# A nanobody against a Fis family transcriptional regulator

The surface this nanobody covers is mostly helical, with a short loop at one edge, and it mixes charged and polar side chains with exposed leucines and a valine. It belongs to a Fis family transcriptional regulator from Cyanophyceae, and the sequence may be just one domain of that protein.

Target: MSPSSQFEVKFTLAIHNLPEASKQEAEAKAKEAYVMTLLRQGSISTGKAASLLEISRLEILSLMGQYNISVFPEQTQEELAQEVAETLQVLETYNP

Starting nanobody: QVQLQESGGGLVQAGGSLRLSCAVSGINFFMALMYWYRQAPGKQRELVAIILINGIIYYADSAKGRFTISRDNTKNTVYLQMDNLKPEDTAVYYCNAERNKRHYWGQGTQVTVSS

Here is the predicted structure of the unmutated complex.
């Protein structure tokens, strides 16, 4: 997707003295809901949704369950197999 | 700091049972995908089981029917119940948490199954 196809999602809320931590948490959840709504509509793929949220393919399949978006068994098994292959690389706590 | 600490390993006779625990801190446990792996001497680390945030569970063929993965989000803990243990289950068992594409490993707990 080229830079000319990007868009910004922005809204202004008249809320006084909102703690920064609350604002950051709310913003993260808003982005998640927006992306998952596009996924539910079929406007983007599961792979695109994972990319936009900066999470793994398995994480997006898990998240789809929370949003009651259908996950086919074939997709789940394929994404799981890929995640396993990716997780076998580093033993940080094992090799100090 | 993300920390994973396994416990519950030990020496057990074939046919016995053990319950492993992995306590997790420093991440949002509710949103983490949890894994159990094991590594026997001289072998590659292999997947044992996975539990997703929505409760979907997968087992490796070697674990099906004998091992049960579960999670308790109120205690930030994942478990591996191992029944009908065999000498070939002897390994160091590791838990792993995945969050935002990152993987965090515990130091492992030794399970030894004598014949």

All structures here are predicted, and the binding outcomes are computed from them rather than measured. Residues are numbered sequentially along each chain, not by an antibody scheme. Each round makes swaps in the parent, the best design so far, and compares the variant with it.

## Round 1: E98D/N100D

The E98D/N100D variant is predicted to bind far less tightly than the parent. In the parent's CDR3, Glu98 hydrogen-bonds to the target's Ser56 while lying near its Glu59 and Glu83, and the backbone of the binder's Asn100 bonds to Glu59. The variant cannot be placed reliably, so its contacts are unknown. Adding negative charge beside those glutamates plausibly causes repulsion.

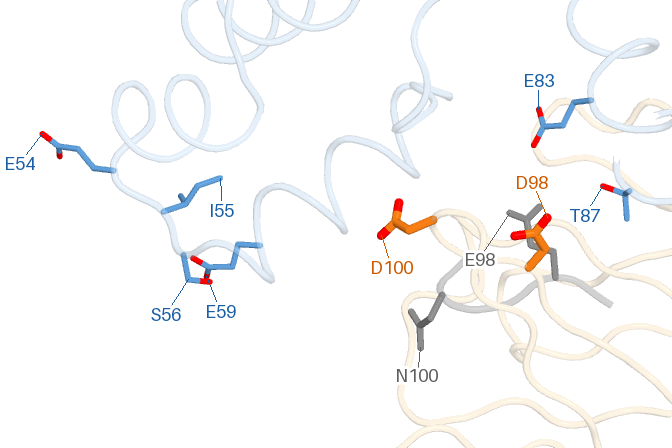
E98D/N100D near the target's Ser56, Glu59 and Glu83, with old side chains gray, new ones orange and target residues blue. Each close-up shows one of several predicted models, with close polar atoms joined by dashes; the description keeps to bonds found in a majority of the models.

## Round 2: N28D/I53A

With N28D/I53A introduced, predicted affinity rises. Position 28, in CDR1, makes no stable contact before or after. In CDR2, Ala53 gives up the isoleucine's packing against the target's Ser62 and Gln66 but keeps the backbone hydrogen bond to Ser62, and the binder's Asn54 gains one too. A smaller side chain may let the loop settle better, though the two swaps cannot be separated. This variant becomes the parent.

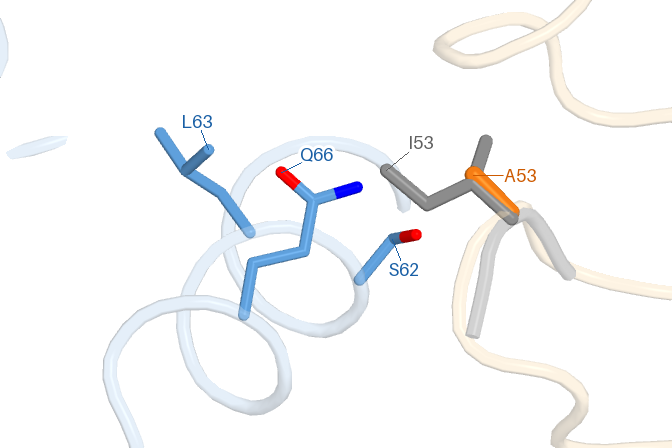
I53A beside the target's Ser62, Leu63 and Gln66.

## Round 3: E98Y/K101G

E98Y/K101G greatly weakens the modelled interaction. The binder's Lys101 normally lies along the target's Glu54, Ile55 and Ser56, with its backbone bonded to Glu59. Glycine removes that long, positive side chain and may loosen CDR3, while tyrosine adds bulk at 98. Either could matter, but no dependable pose emerges to tell us.

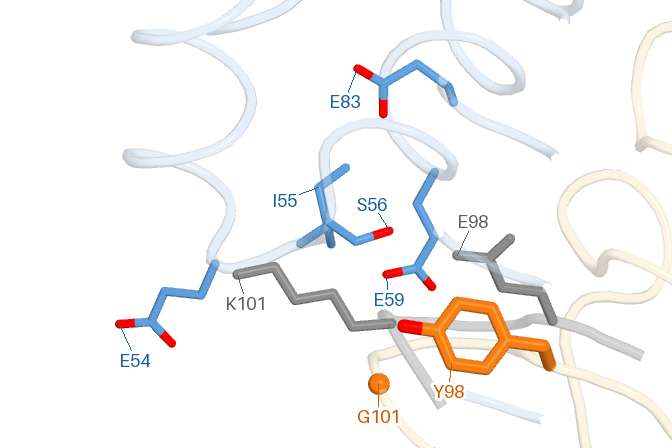
E98Y/K101G by the target's Glu54, Ile55, Ser56, Glu59 and Glu83.

## Round 4: F30Q/Y35I/I50V

Set against the parent, F30Q/Y35I/I50V is expected to bind much more weakly. The binder's Tyr35 hydrogen-bonds to the target's Glu83, while its Phe30 only brushes Gln66 and its Ile50 grazes Leu80 and Val84. The variant's position is uncertain. Shrinking both 35 and 50 may leave the binding face poorly filled.

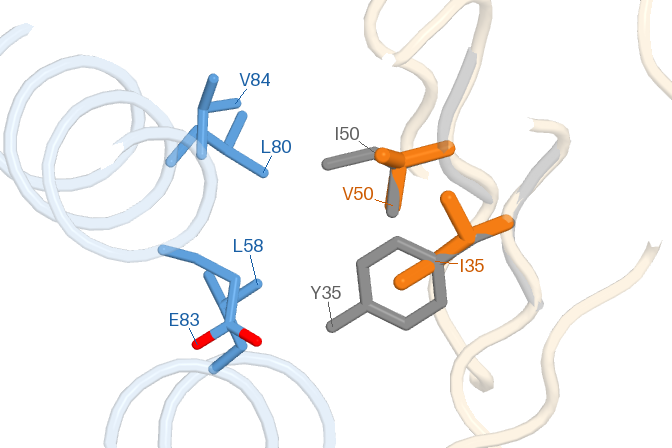
Y35I/I50V near the target's Leu58, Leu80, Glu83 and Val84, with the variant laid onto the earlier design's pose.

## Round 5: L33A/Y58R

The predicted change in binding for L33A/Y58R is a decrease. In CDR1, Leu33 rests against the target's Leu58 and Glu59, which alanine no longer reaches. The binder's Arg58 still touches the target's Leu80, as tyrosine did, and adds Thr76. Elsewhere, the binder's Tyr35 and Tyr37 lose hydrogen bonds, although Tyr37 gains packing. The lost hydrophobic cover at 33 is one plausible cost.

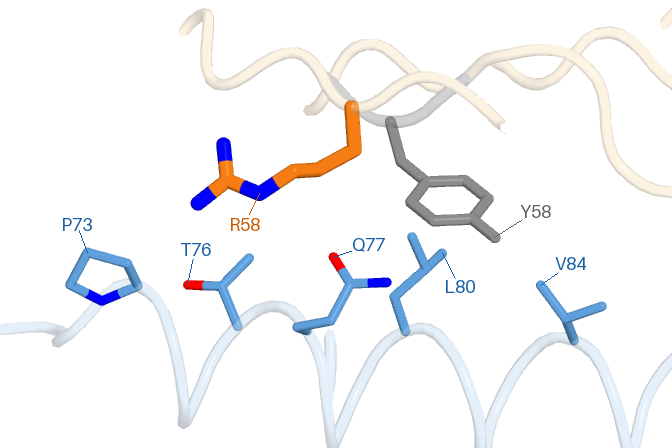
Y58R among the target's Thr76, Gln77 and Leu80.

## Round 6: M31R/N100F

Carrying M31R/N100F, the binder is greatly improved in predicted binding. In CDR1, Met31 simply leans on the target's Gln66. Arginine hydrogen-bonds to that residue, lies against Leu63 and forms a salt bridge with Glu32, at the price of approaching the positive Lys29.

In CDR3, Phe100 keeps the backbone bond to the target's Glu59 and adds hydrophobic contact with Ile55. The binder's Phe30 also gains a backbone bond to Gln66, while its Tyr35 and Tyr37 lose their hydrogen bonds. Both swaps look useful, and both pass into the new parent.

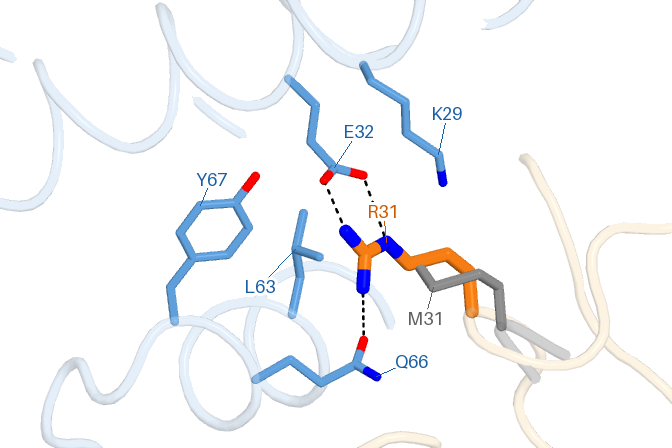
M31R among the target's Lys29, Glu32, Leu63 and Gln66.

## Round 7: R31Q/R99Y

The R31Q/R99Y variant binds far less tightly in the model. The binder's Arg31 and Arg99 form salt bridges with the target's Glu32 and Glu59, respectively. Their neutral replacements make only glancing contact, Gln31 with Lys29 and Tyr99 with Glu59. Losing these charge pairs is the likely explanation.

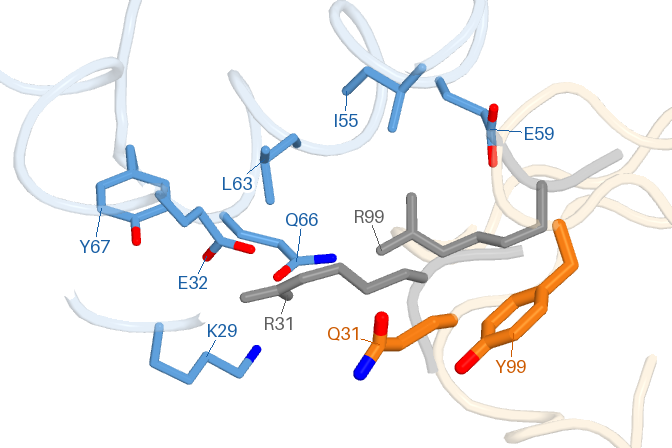
R31Q/R99Y near the target's Lys29, Glu32, Glu59 and Gln66.

## Round 8: N54Y/E98L

Once N54Y/E98L is introduced, computed affinity falls. The binder's Tyr54 touches the target's Gly65 and Gln66 but lacks asparagine's backbone bond to Ser62, and the binder's Arg31 loses its bond to Gln66. Leu98 stays against the target's Glu59 and Glu83, shedding both the charge repulsion and the hydrogen bond to Ser56. These trades do not reveal which swap is costly.

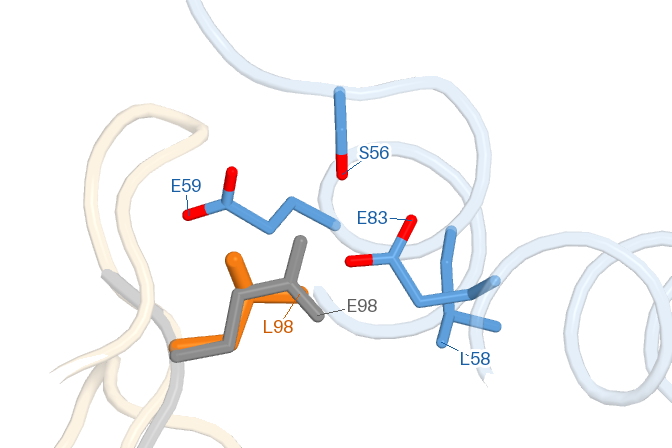
E98L beside the target's Ser56, Leu58, Glu59 and Glu83.

## Round 9: F30S/N54Y/E98L

F30S/N54Y/E98L weakens the predicted interaction. The binder's Ser30 keeps the backbone bond to the target's Gln66, which needs no particular side chain. Tyr54 spreads across the target's Ser62, Gly65 and Gln66, and Leu98 touches Glu59. The hydrogen bonds lost in round 8 are missing again, and adding serine does not rescue that pair of swaps.

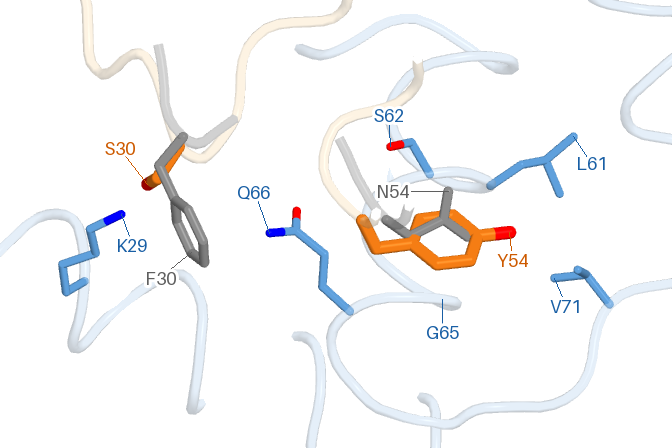
N54Y and F30S near the target's Lys29, Ser62, Gly65 and Gln66.

## Round 10: F30S/Y35F

Compare F30S/Y35F with the parent, and the two are predicted to bind about equally. Ser30 again preserves the backbone bond to the target's Gln66, although the binder's Arg31 loses its own bond there. Tyr35 in this parent only skims the target's Leu58 and Glu83, and phenylalanine skims Leu58, so the hydroxyl seems dispensable. The parent stays.

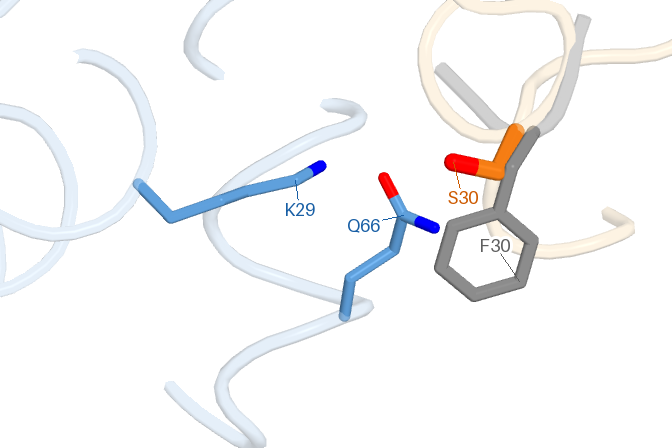
F30S beside the target's Lys29 and Gln66.

## Round 11: A53S/R99W/F100M

For A53S/R99W/F100M, the computed change in binding is a large decrease. The binder's Ser53 adds a hydrogen bond to the target's Ser62, and Met100 retains phenylalanine's contacts with Ile55 and Glu59. Trp99, however, cannot form arginine's salt bridge with Glu59 and hardly reaches it. That loss, shared with round 7, is the leading suspect.

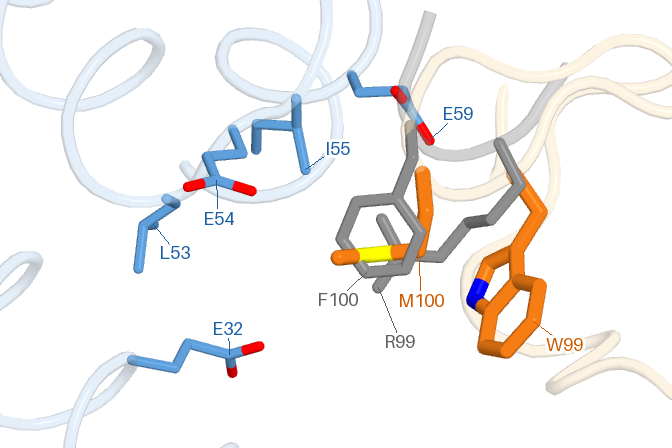
F100M and R99W near the target's Glu32, Ile55 and Glu59.

## Round 12: A32V/Y35F/E98L

With A32V/Y35F/E98L, the binder improves on the parent in predicted binding. Like alanine before it, the binder's Val32 has no stable target contact, and its Phe35 only grazes the target's Leu58, Glu83 and Val84. Leu98 gives up the Ser56 hydrogen bond but sits against Glu59 and Glu83 without repelling them. The binder's Leu33 gains contact with Ser62, while its Asn54 loses the backbone bond there.

Relief of repulsion may help, which would point to Tyr54 as the liability in rounds 8 and 9, though an indirect effect of Val32 is also possible. All three swaps enter the new parent.

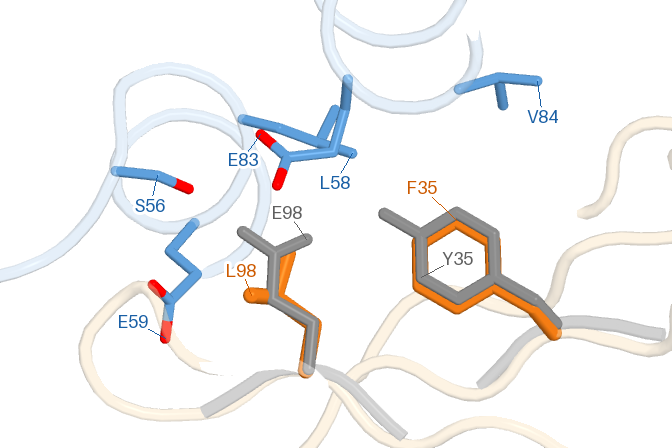
E98L and Y35F near the target's Leu58, Glu59, Glu83 and Val84.

## Round 13: R31W/F100I

The R31W/F100I variant is expected to bind much less tightly than the parent. Trp31 lies against the target's Lys29, Leu63 and Gln66 but lacks arginine's salt bridge and hydrogen bond. Ile100 keeps the backbone bond to the target's Glu59 and loses Ile55. This parent also has a salt bridge from its Asp28 to Lys29 and a backbone bond from its Ala53 to Gln66, and both disappear. Bulk seems a poor substitute for charge at 31.

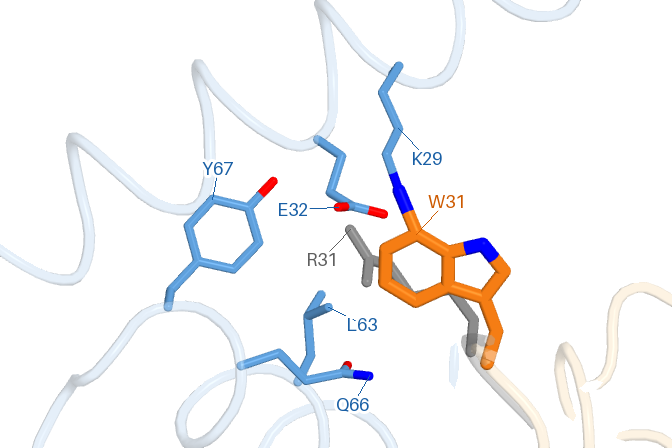
R31W among the target's Lys29, Glu32, Leu63 and Gln66.

## Round 14: F30T/L52S/R99H

With F30T/L52S/R99H in place, modelled affinity drops sharply. The binder's Thr30 loses the backbone bond to the target's Gln66, and its Ser52 loses most of leucine's contact with Ser62. His99, shorter than arginine and usually neutral, forms no salt bridge with Glu59. Each of the three loops gives something up, so the cost may be shared.

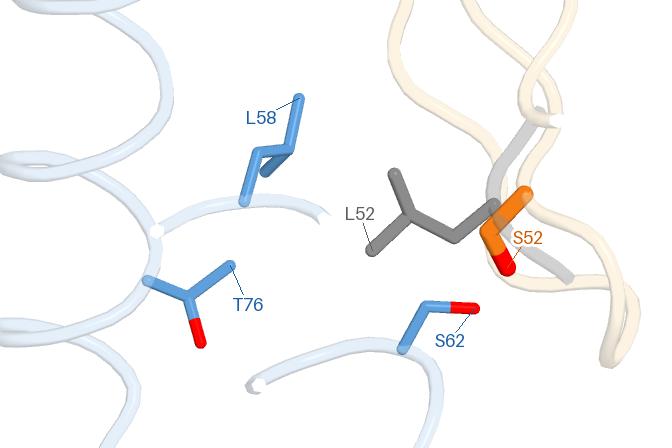
L52S near the target's Leu58, Ser62 and Thr76.

## Round 15: D28T/A53I

D28T/A53I severely weakens the computed interaction. The binder's Thr28 loses the salt bridge to the target's Lys29. Ile53 adds packing against the target's Ser62 and Leu63, yet the binder's residues 30, 31 and 53 all lose their hydrogen bonds to Gln66. As round 2 suggests, isoleucine may be too large here, though the missing charge at 28 could matter as well.

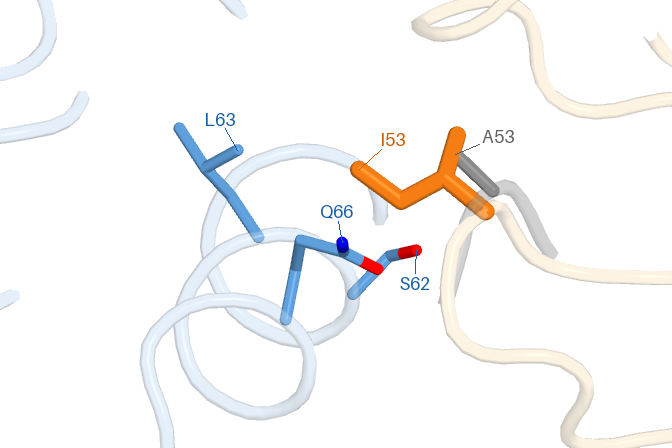
A53I by the target's Ser62, Leu63 and Gln66, with the old binder laid onto the new pose.

## Round 16: R31Y/F100R/H103S

Beside the parent, R31Y/F100R/H103S is a far weaker predicted binder. Tyr31 hydrogen-bonds to the target's Lys29 and Glu32 but offers no salt bridge, and Arg100 loses contact with Ile55. In CDR3, His103 bonds to the target's Glu83 and Thr87, whereas serine reaches neither. The pose shifts, and the framework's Tyr37 and Arg45 come away from the target's Leu88 and Leu91, perhaps because several anchors go at once.

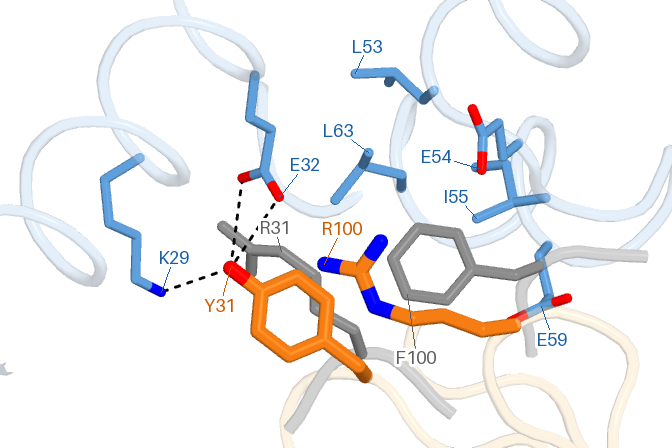
R31Y/F100R near the target's Lys29, Glu32, Ile55 and Glu59.

## Round 17: F35L/F100D

The modelled effect of F35L/F100D is a large decrease in binding. The binder's Phe35 makes only light contacts, while its Phe100 covers the target's Ile55 and bonds through its backbone to Glu59. As in round 1, a variant with Asp100 has no trustworthy pose. A carboxylate probably suits neither that hydrophobic neighbour nor that acidic one.

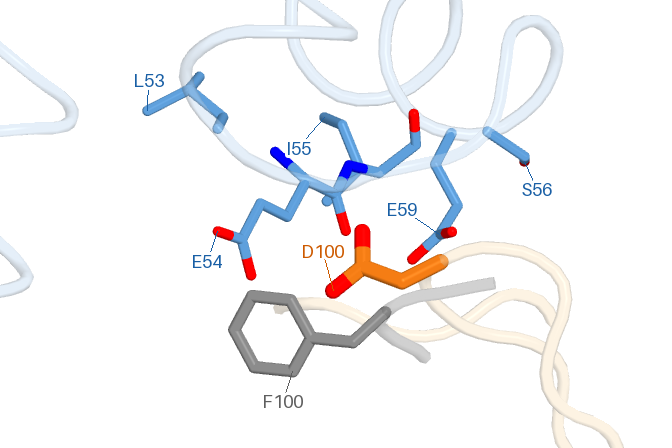
F100D near the target's Glu54, Ile55 and Glu59, with the variant laid onto the earlier design's pose.

## Round 18: L52W/A53P

Carrying L52W/A53P, the binder is badly impaired in predicted binding. Trp52 trades leucine's contact with the target's Ser62 for Leu58 and Leu61, bonding to the Leu58 backbone. Pro53, which has no backbone NH, loses alanine's bonds to Ser62 and Gln66. The binder's Asp28, Phe30 and Arg31 also lose contacts, suggesting that the disturbance spreads from CDR2 to CDR1.

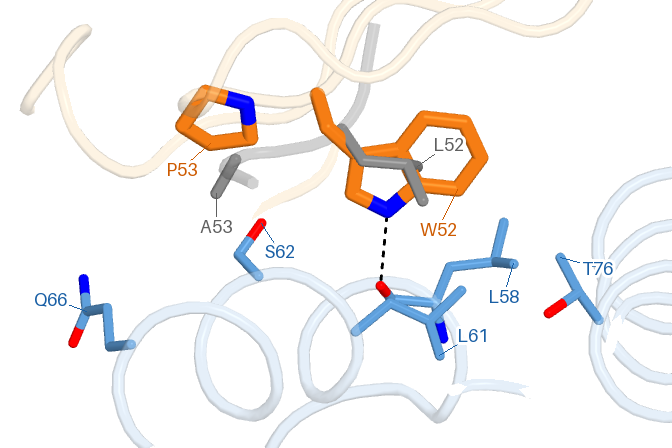
L52W/A53P among the target's Leu58, Leu61, Ser62 and Gln66.

## Round 19: R31I/A53Q

The R31I/A53Q variant is predicted to bind far less tightly than the parent. Ile31 loses arginine's hold on the target's Glu32, Leu63 and Gln66 and merely brushes Lys29. Gln53 keeps the backbone bond to Ser62 but only rests against Gln66. The binder's Asp28 salt bridge and Phe30 backbone bond vanish too. Lost charge at 31 and crowding at 53 could both contribute.

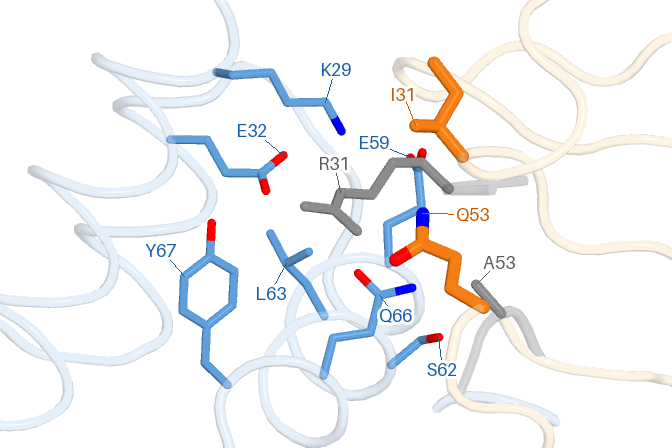
A53Q and R31I near the target's Lys29, Glu32, Ser62 and Gln66.

## The best design

The round 12 variant, N28D/M31R/A32V/Y35F/I53A/E98L/N100F relative to the start, is the best overall. Its interface is modelled with confidence, and it is predicted to bind far better than the starting nanobody.

Final sequence: QVQLQESGGGLVQAGGSLRLSCAVSGIDFFRVLMFWYRQAPGKQRELVAIILANGIIYYADSAKGRFTISRDNTKNTVYLQMDNLKPEDTAVYYCNALRFKRHYWGQGTQVTVSS

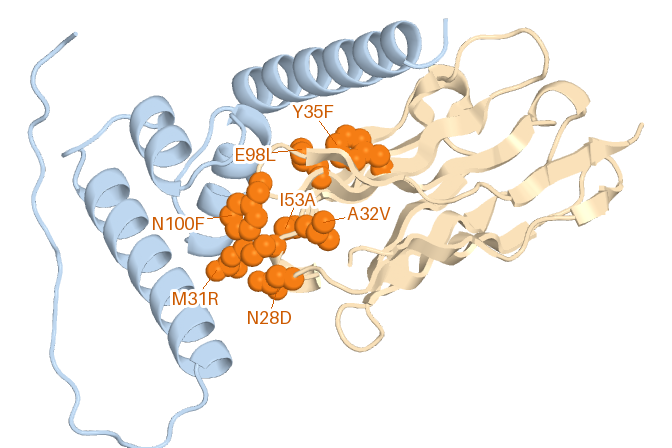
The whole final complex, with the target pale blue, the binder pale orange and side chains that differ from the start as orange spheres.

## What this target wants

Because every round combines swaps, these preferences are inferences. The predictions favor matched charges: the binder's Arg31 with the target's Glu32, Arg99 with Glu59, and Asp28 with Lys29. Every variant that replaces either arginine fares far worse.

In CDR3, they favor an uncharged leucine at 98, Phe100 over the target's Ile55, Lys101 along its short loop, and His103 bonding to its Glu83 and Thr87. In CDR2, they favor a medium-sized Leu52, a small Ala53 whose backbone can reach the target's Ser62 and Gln66, and asparagine over tyrosine at 54.

The binder's Leu33, Ile50 and Tyr58, with Tyr37, Arg45, Leu47 and Trp105 from the framework, cover the target's hydrophobic surface at Leu58, Leu80, Val84, Leu88 and Leu91. Position 30 appears to work through its backbone, and 35 accepts either tyrosine or phenylalanine.

The predictions disfavor added acid near the target's Glu59, bulk or proline at the binder's position 53, and trading a salt bridge for a large neutral side chain.